# Substitutions in a nanobody modelled against a bacterial tetratricopeptide repeat protein

The starting design was a 117-residue nanobody (VHH), and its target was a bacterial tetratricopeptide repeat protein, possibly a single domain of it.

Target sequence: MIKTDPENALFHYMLGLEYLKAEHSGKAVEPLRESIRIKPDYSAAYRELGKALEKEEQTSEAIEIYEKGIDVAEEQGDLQTAKEMRVFVKRLHKK

Starting nanobody sequence: QVQLQESGGGLVQPGGSLRLSCAASGSTSGIVLMGWYRQAPGKQRELVAAIISSGITAYADSVKGRFTISRDNAKNTVYLQMNSLKPEDTAVYYCTAYDRRTEKTYWGQGTQVTVSS

Here is the predicted structure of the unmutated complex.
């Protein structure tokens, strides 16, 4: 119960970032999914989840997450994050 | 196994500043994320700011540009510099720490911040 706060998308996002920085990308996936579940309009969480999925070689799912994240970022007016994910999707399609 | 002690709360006028401190003691080697939550009367607790061991920070939208979180890794202490304080910042502020090794989140007892004329 104290371990998680369901209204706290930011906490789960930061935990996911810590796992990515520690090169534990597999462990980053669930916190980042939880961040998105709590706050579906959290553009940065889609970007980081996509990165975690890429590092886990789950390319198809990474593309799906990035594409959803692009839509979210544009709706939120976060054009910079949308641009980043468009670049990532384009790169992954050339593979 | 981890104890968190907050300090620095108090009464301040709108537009003023406060600096909160939170020192972690005990078995601290696994702490990889520290942060601040706040809870105002009758409201849900919300995360205000967080910092990971590499120094990357994140903030709630309501405090961006006014609050700065920082960490002294040698002392296992996190700070929250709160500037341009508003009455809506009035709350009990809780320090938190996440230990990757035990997968537990630890909480301080809280420190009251009151912003009022």
């Amino acid at each position: 119960m104290i371990k998680t706060d369901p209204e706290n998308a930011l906490f789960h996002y930061m935990l996911g970032l810590e796992y990515l920085k520690a090169e534990h990308s597999g462990k980053a996936v669930e916190p980042l999914r939880e961040s998105i579940r709590i706050k579906p309009d959290y553009s940065a969480a889609y970007r980081e989840l996509g990165k975690a999925l890429e590092k886990e070689e789950q390319t198809s799912e990474a593309i799906e997450i990035y594409e959803k994240g692009i839509d979210v970022a544009e709706e939120q007016g976060d054009l910079q994050t949308a641009k980043e994910m468009r670049v990532f999707v384009k790169r992954l399609h050339k593979k | 196994q981890v104890q968190l002690q907050e300090s620095g709360g108090g009464l301040v006028q709108p537009g003023g500043s406060l600096r909160l401190s939170c020192a972690a003691s005990g078995s601290t080697s696994g702490i990889v994320l520290m942060g601040w939550y706040r809870q105002a009367p009758g409201k849900q607790r919300e995360l205000v700011a967080a910092i990971i061991s590499s120094g990357i920070t994140a903030y709630a939208d309501s405090v961006k540009g006014r609050f700065t979180i920082s960490r002294d890794n040698a002392k296992n202490t996190v700070y929250l510099q709160m500037n341009s304080l508003k009455p809506e910042d009035t709350a009990v502020y809780y320090c938190t720490a996440y230990d990757r090794r035990t997968e537990k989140t630890y909480w301080g007892q809280g420190t009251q911040v009151t912003v009022s004329s």

At the outset, the nanobody could not be placed on the target in any reliable orientation. Each candidate was made from the working design, the best one up to that point, and compared with it. All structures and effects described here came from computation, and none was measured in an experiment. Residues are numbered sequentially along each chain, without an antibody numbering scheme.

## 1. I56->Y

The CDR2 substitution I56->Y left predicted affinity about the same. Tyrosine offered an aromatic ring and a hydroxyl in place of a branched aliphatic side chain, but the nanobody's placement was uncertain with either residue, so no contacts could be compared. The starting sequence remained the working design.

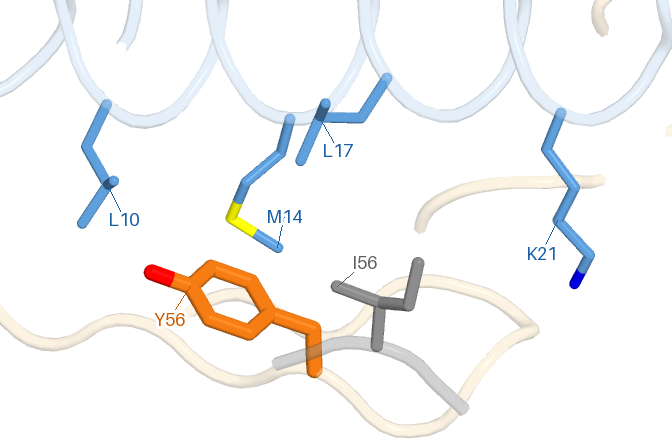
I56->Y near target L10, M14, L17 and K21, with the old side chain in gray, the new one in orange and target residues in blue. Each close-up shows one of several predicted models, with close polar atoms joined by dashes; the description keeps to bonds found in a majority of the models.

## 2. T105->V

With T105->V in CDR3, computed binding went up. The nanobody now took a defined position, with V105 resting against target T4 and F11. Valine has nearly the shape of threonine but carries a methyl in place of the hydroxyl, which probably made it easier to bury beside a phenylalanine ring. V105 entered the working design.

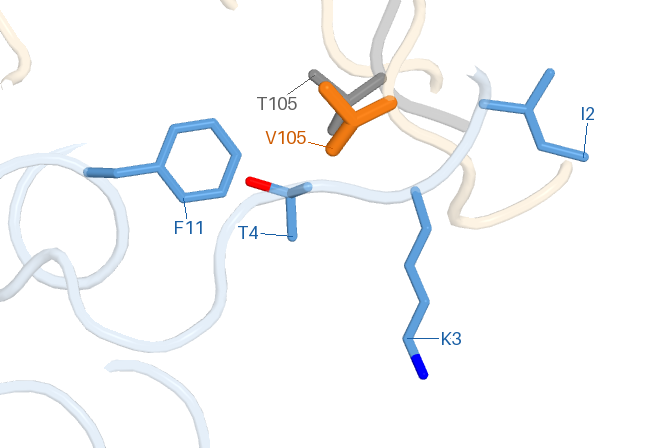
T105->V with target I2, K3, T4 and F11.

## 3. Y98->K/Y106->V

The CDR3 pair Y98->K/Y106->V was predicted to weaken binding. Nanobody Y98 had lain against target F11 and L15, whereas Y106 had no consistent partner, and the candidate no longer settled into a clear orientation. Exchanging an aromatic ring for a flexible, charged lysine on a nonpolar surface was the likelier cause, although the pair did not separate the two effects. Both tyrosines were retained.

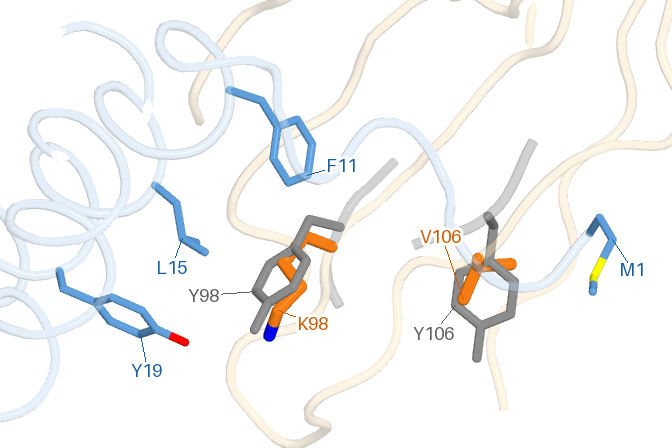
Y98->K/Y106->V with target M1, F11, L15 and Y19.

## 4. Y59->F/Y106->Q

Y59->F/Y106->Q, in CDR2 and CDR3 respectively, had a neutral predicted effect. Residue 59 only grazed target L10, with or without its hydroxyl, and Q106 found no more of a partner than Y106 had. Both positions appeared peripheral, and the tolerance at 106 added to the suspicion that Y98->K had caused the previous loss. The working design was unchanged.

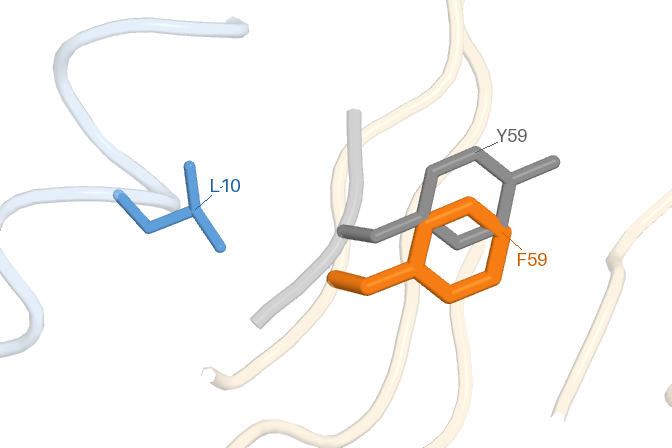
Y59->F beside target L10.

## 5. S53->L/A58->G

Predicted affinity increased greatly with the CDR2 pair S53->L/A58->G. Nanobody S53 had hydrogen-bonded to target E18 through both its backbone and its side chain. Leucine kept the backbone bond and replaced the other with packing against E18. Meanwhile, removing the methyl of A58 reduced its contact with target L10 and M14 to a light touch.

These contacts did not readily explain so large a gain. Glycine may have let CDR2 settle more comfortably against the helix, but neither substitution could be credited alone. Both were carried forward.

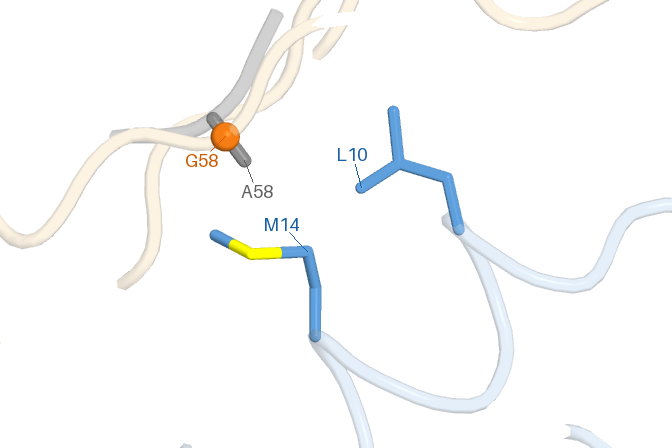
A58->G with target L10 and M14.

## 6. L53->A

L53->A in CDR2 made no appreciable difference to computed binding. Alanine lost the packing against target E18 but preserved the backbone hydrogen bond. The bulk of leucine therefore seemed unnecessary for the preceding gain, which may instead have come from G58, from removing the serine, or from both. L53 stayed.

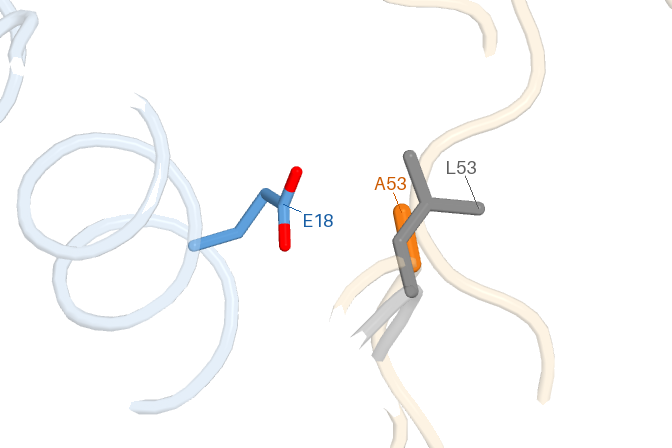
L53->A beside target E18.

## 7. V105->L

The candidate with V105->L in CDR3 performed on a par with the working design in silico. By this stage V105 only brushed target I2, T4 and F11, and leucine made glancing contact with F11 alone. A longer nonpolar side chain was apparently tolerated here but found nothing more to fill, and valine was kept.

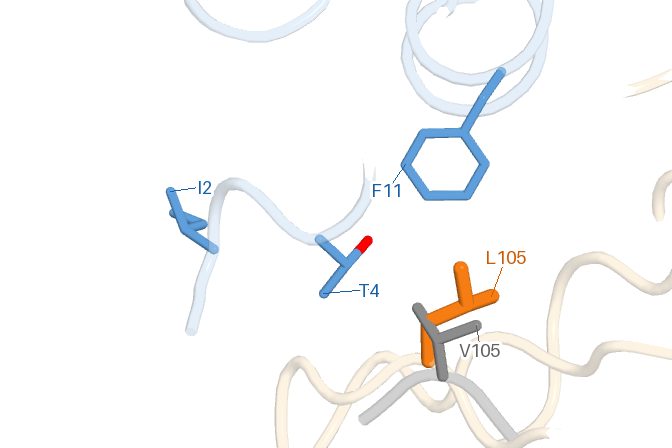
V105->L with target I2, T4 and F11.

## 8. L33->E

For L33->E in CDR1, the predicted effect was strongly negative. Nanobody L33 had nestled against target F11 and M14, and with glutamate the complex lost its defined arrangement. A carboxylate is costly to remove from water, and these nonpolar side chains could offer it little compensation, which probably explained the drop. The substitution was discarded.

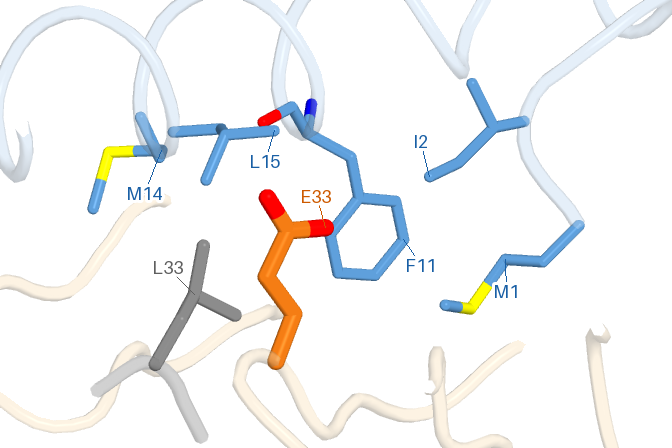
L33->E with target M1, I2, F11, M14 and L15.

## 9. I56->S

Computed binding held roughly steady after I56->S in CDR2. Isoleucine had leaned on target K21, while the smaller, polar serine made only faint contact with M14, L17 and K21. The isoleucine's packing thus seemed to contribute little, in sharp contrast to that of L33. The working design kept I56.

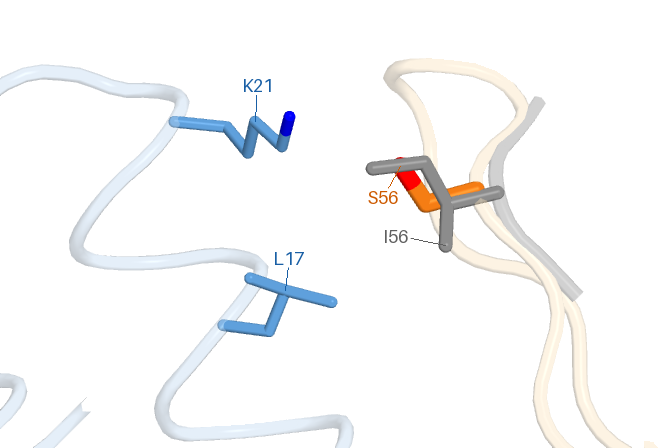
I56->S with target L17 and K21.

## 10. Y98->N

Y98->N in CDR3 was predicted to weaken binding severely. The tyrosine's contact with target F11 and L15 was gone, and the nanobody could no longer be positioned reliably. This single substitution showed that position 98 mattered in its own right. Neither asparagine nor the earlier lysine supplied a broad ring face, which this nonpolar patch appeared to need. Y98 was retained.

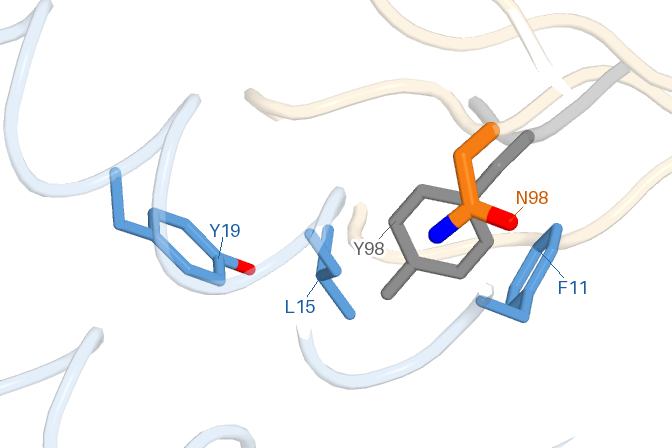
Y98->N with target F11, L15 and Y19.

## 11. V32->I/I56->Y

The candidate carrying V32->I/I56->Y, in CDR1 and CDR2 respectively, outperformed the working design in silico. Nanobody V32 had rested on target E18, and the extra carbon of isoleucine extended that contact to L15 and Y19. Y56 kept the packing against target K21, added L17, and formed a hydrogen bond to K21. Tyrosine suits such a site because its ring can lie along aliphatic carbons while its hydroxyl meets a polar group.

Nearby, nanobody L33 gained contact with target L15, and S54 formed backbone and side-chain hydrogen bonds to E18. Nanobody A50 and R100 lost their respective contacts with target M14 and Y19. I56->Y alone had been neutral in candidate 1, but that background lacked a defined orientation, so the credit could not be divided. Both substitutions joined the working design.

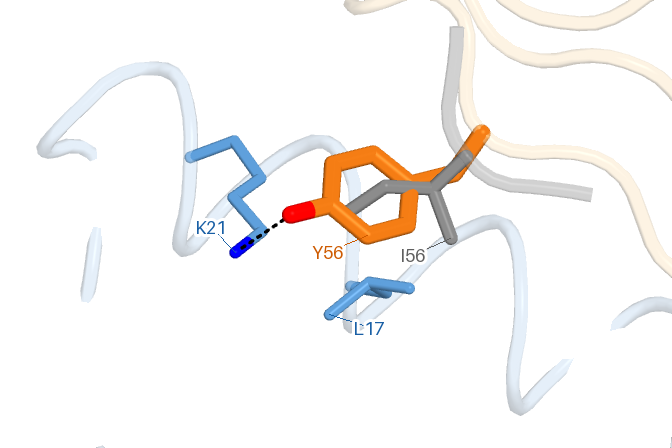
I56->Y with target L17 and K21.

## 12. K104->V

K104->V in CDR3 neither raised nor lowered predicted affinity to any clear degree. Lysine had lacked a regular partner, whereas valine reached target I2. Nanobody Y37 also gained packing and a hydrogen bond with target D5, while L33 lost contact with L15. The additions near the target's N-terminus may have been weak or offset by that loss. K104 stayed.

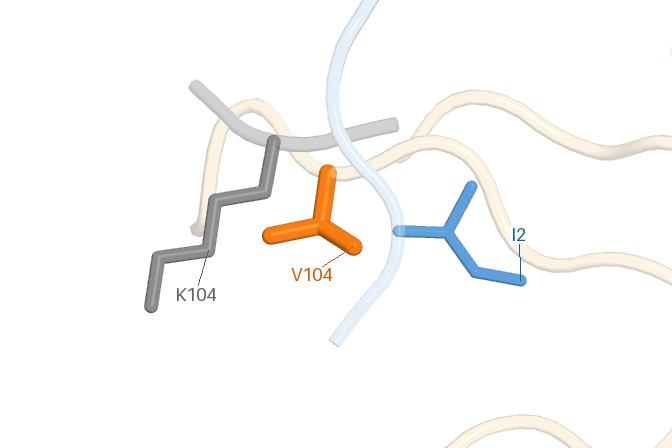
K104->V beside target I2.

## 13. L53->A/K104->V

Combining L53->A/K104->V, in CDR2 and CDR3, left computed binding essentially level. Residue 53 now only skimmed target E18, whether leucine or alanine. V104 again met target I2, and nanobody L33 again lost L15. A salt bridge appeared between nanobody D61 and target K39 without a net benefit, perhaps because water competes well for exposed charges. Neither substitution was adopted.

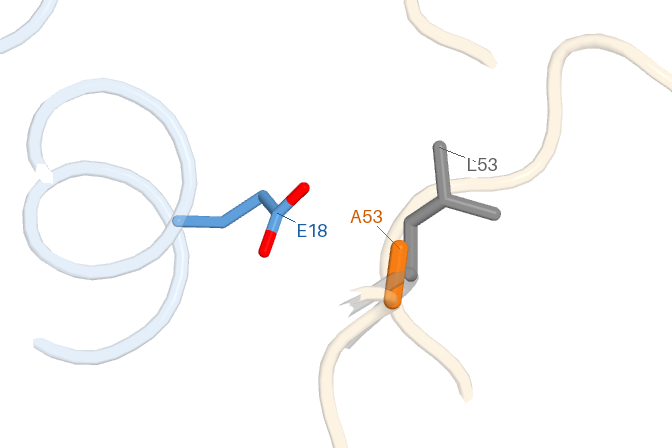
L53->A and target E18 in the candidate that also carried K104->V.

## 14. L53->A

Tested alone in the current background, L53->A again had a neutral predicted effect. Both side chains made only marginal contact with target E18, which was now hydrogen-bonded to neighbouring nanobody S54. As in candidate 6, the size of this CDR2 side chain seemed to matter little, and L53 remained.

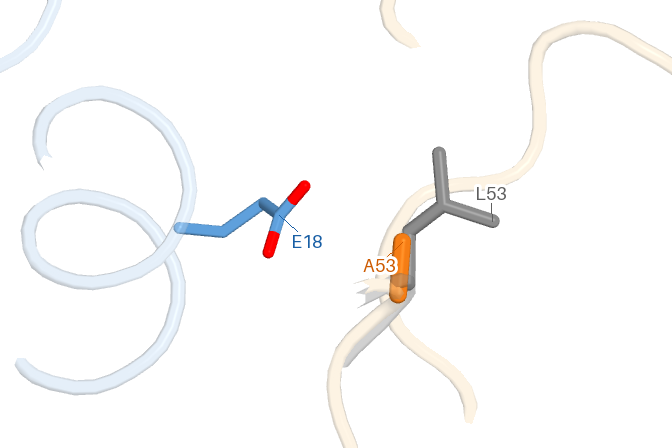
L53->A as a single substitution beside target E18.

## 15. T28->I

The CDR1 substitution T28->I roughly matched the working design in silico. Neither residue made lasting contact with the target, so the added nonpolar surface had nothing to cover. Elsewhere, nanobody W107 came to rest against target M1, with no evident advantage. T28 was kept.

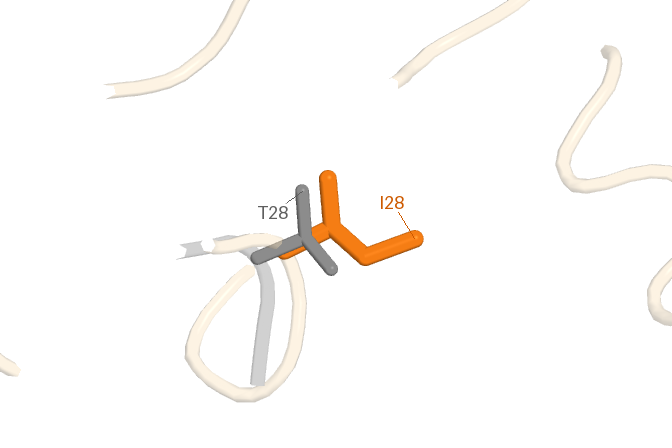
T28->I, with no target residue close enough to be drawn.

## 16. L33->N/Y56->V

With L33->N/Y56->V, in CDR1 and CDR2, computed binding went down steeply. Nanobody L33 had covered target F11, M14 and L15, while Y56 had lain against L17 and K21 and hydrogen-bonded to the latter. The candidate had no dependable placement.

Asparagine is close to leucine in size but polar, so the result echoed L33->E and suggested that even an uncharged polar group suited this patch poorly. Losing the ring and hydroxyl at 56 may also have contributed. Both substitutions were discarded.

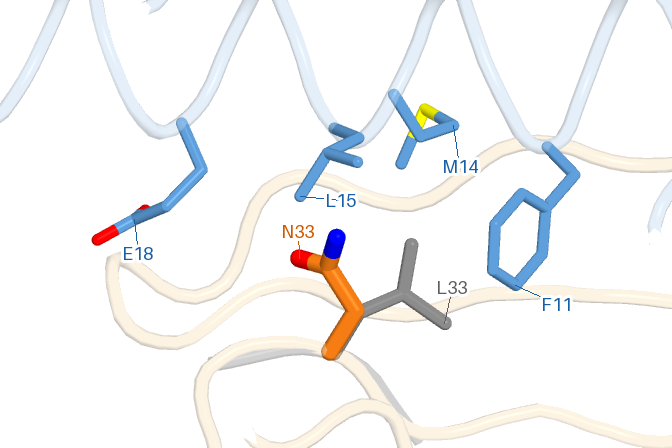
L33->N, laid onto the working design's pose, with target F11, M14, L15 and E18.

## 17. L33->V/Y59->F

Predicted affinity decreased with L33->V/Y59->F, in CDR1 and CDR2. V33 kept contact with target L15 but lost F11 and M14, although nanobody A50 regained M14. F59 grazed target L10 just as tyrosine had.

Since Y59->F had been part of a neutral pair in candidate 4, the shorter side chain at 33 was the more probable cause. Valine preserved a defined complex, unlike the polar replacements, but apparently lacked the reach of leucine. The working design was unchanged.

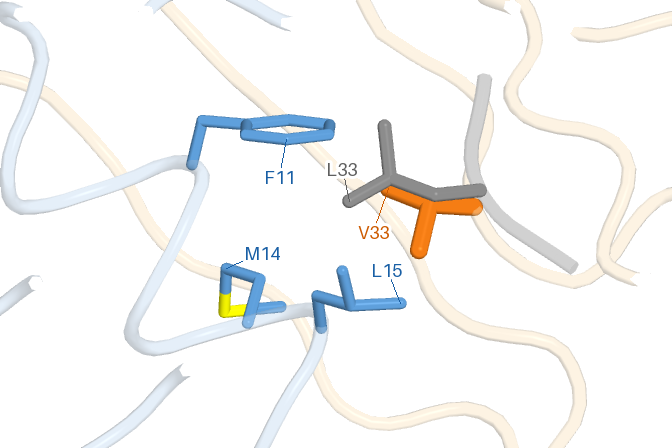
L33->V with target F11, M14 and L15.

## The final design

The best design overall was candidate 11, which carried V32->I/S53->L/I56->Y/A58->G/T105->V. It far outperformed the starting design in silico, and its interface was predicted with moderate confidence.

Final nanobody sequence: QVQLQESGGGLVQPGGSLRLSCAASGSTSGIILMGWYRQAPGKQRELVAAIILSGYTGYADSVKGRFTISRDNAKNTVYLQMNSLKPEDTAVYYCTAYDRRTEKVYWGQGTQVTVSS

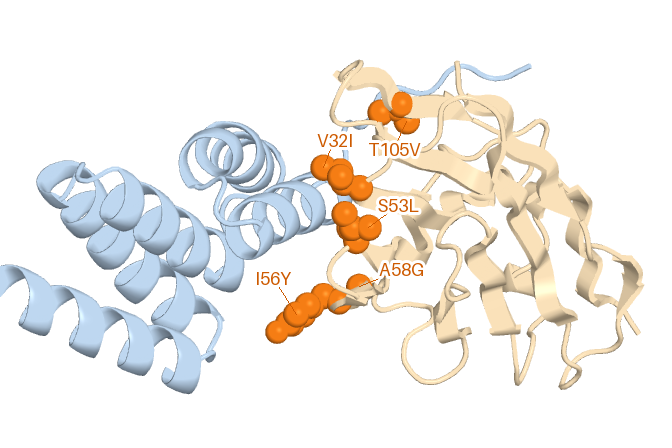
The whole final complex, with the target in pale blue, the nanobody in pale orange and the side chains that differ from the start as orange spheres.

## What the predictions favor against this target

The predictions favor covering the nonpolar helical patch formed by target F11, M14 and L15. Nanobody positions 33 and 98 were the most sensitive of those tested. Position 33 appears to need a nonpolar side chain with the reach of leucine, and position 98 a large one such as tyrosine. Beside target F11, position 105 did better with valine than threonine and also accepted leucine. Nanobody I52 against target M14, L17 and E18, and framework L47 against N8, L10 and F11, extended this surface, though neither was varied.

Along the more polar edge, the modelled interface combines packing with hydrogen bonds: nanobody I32 against target L15, E18 and Y19, S54 bonded to E18, and Y56 against L17 and K21 with a bond to the lysine. I32 and Y56 were favored as a pair. So were L53 and G58, although alanine served equally well at 53.

The predictions argue against charged or small polar residues at 33 and 98, and against shortening 33. The substitutions tried at 28, 59, 104 and 106 offered no computed gain, even when new peripheral contacts appeared.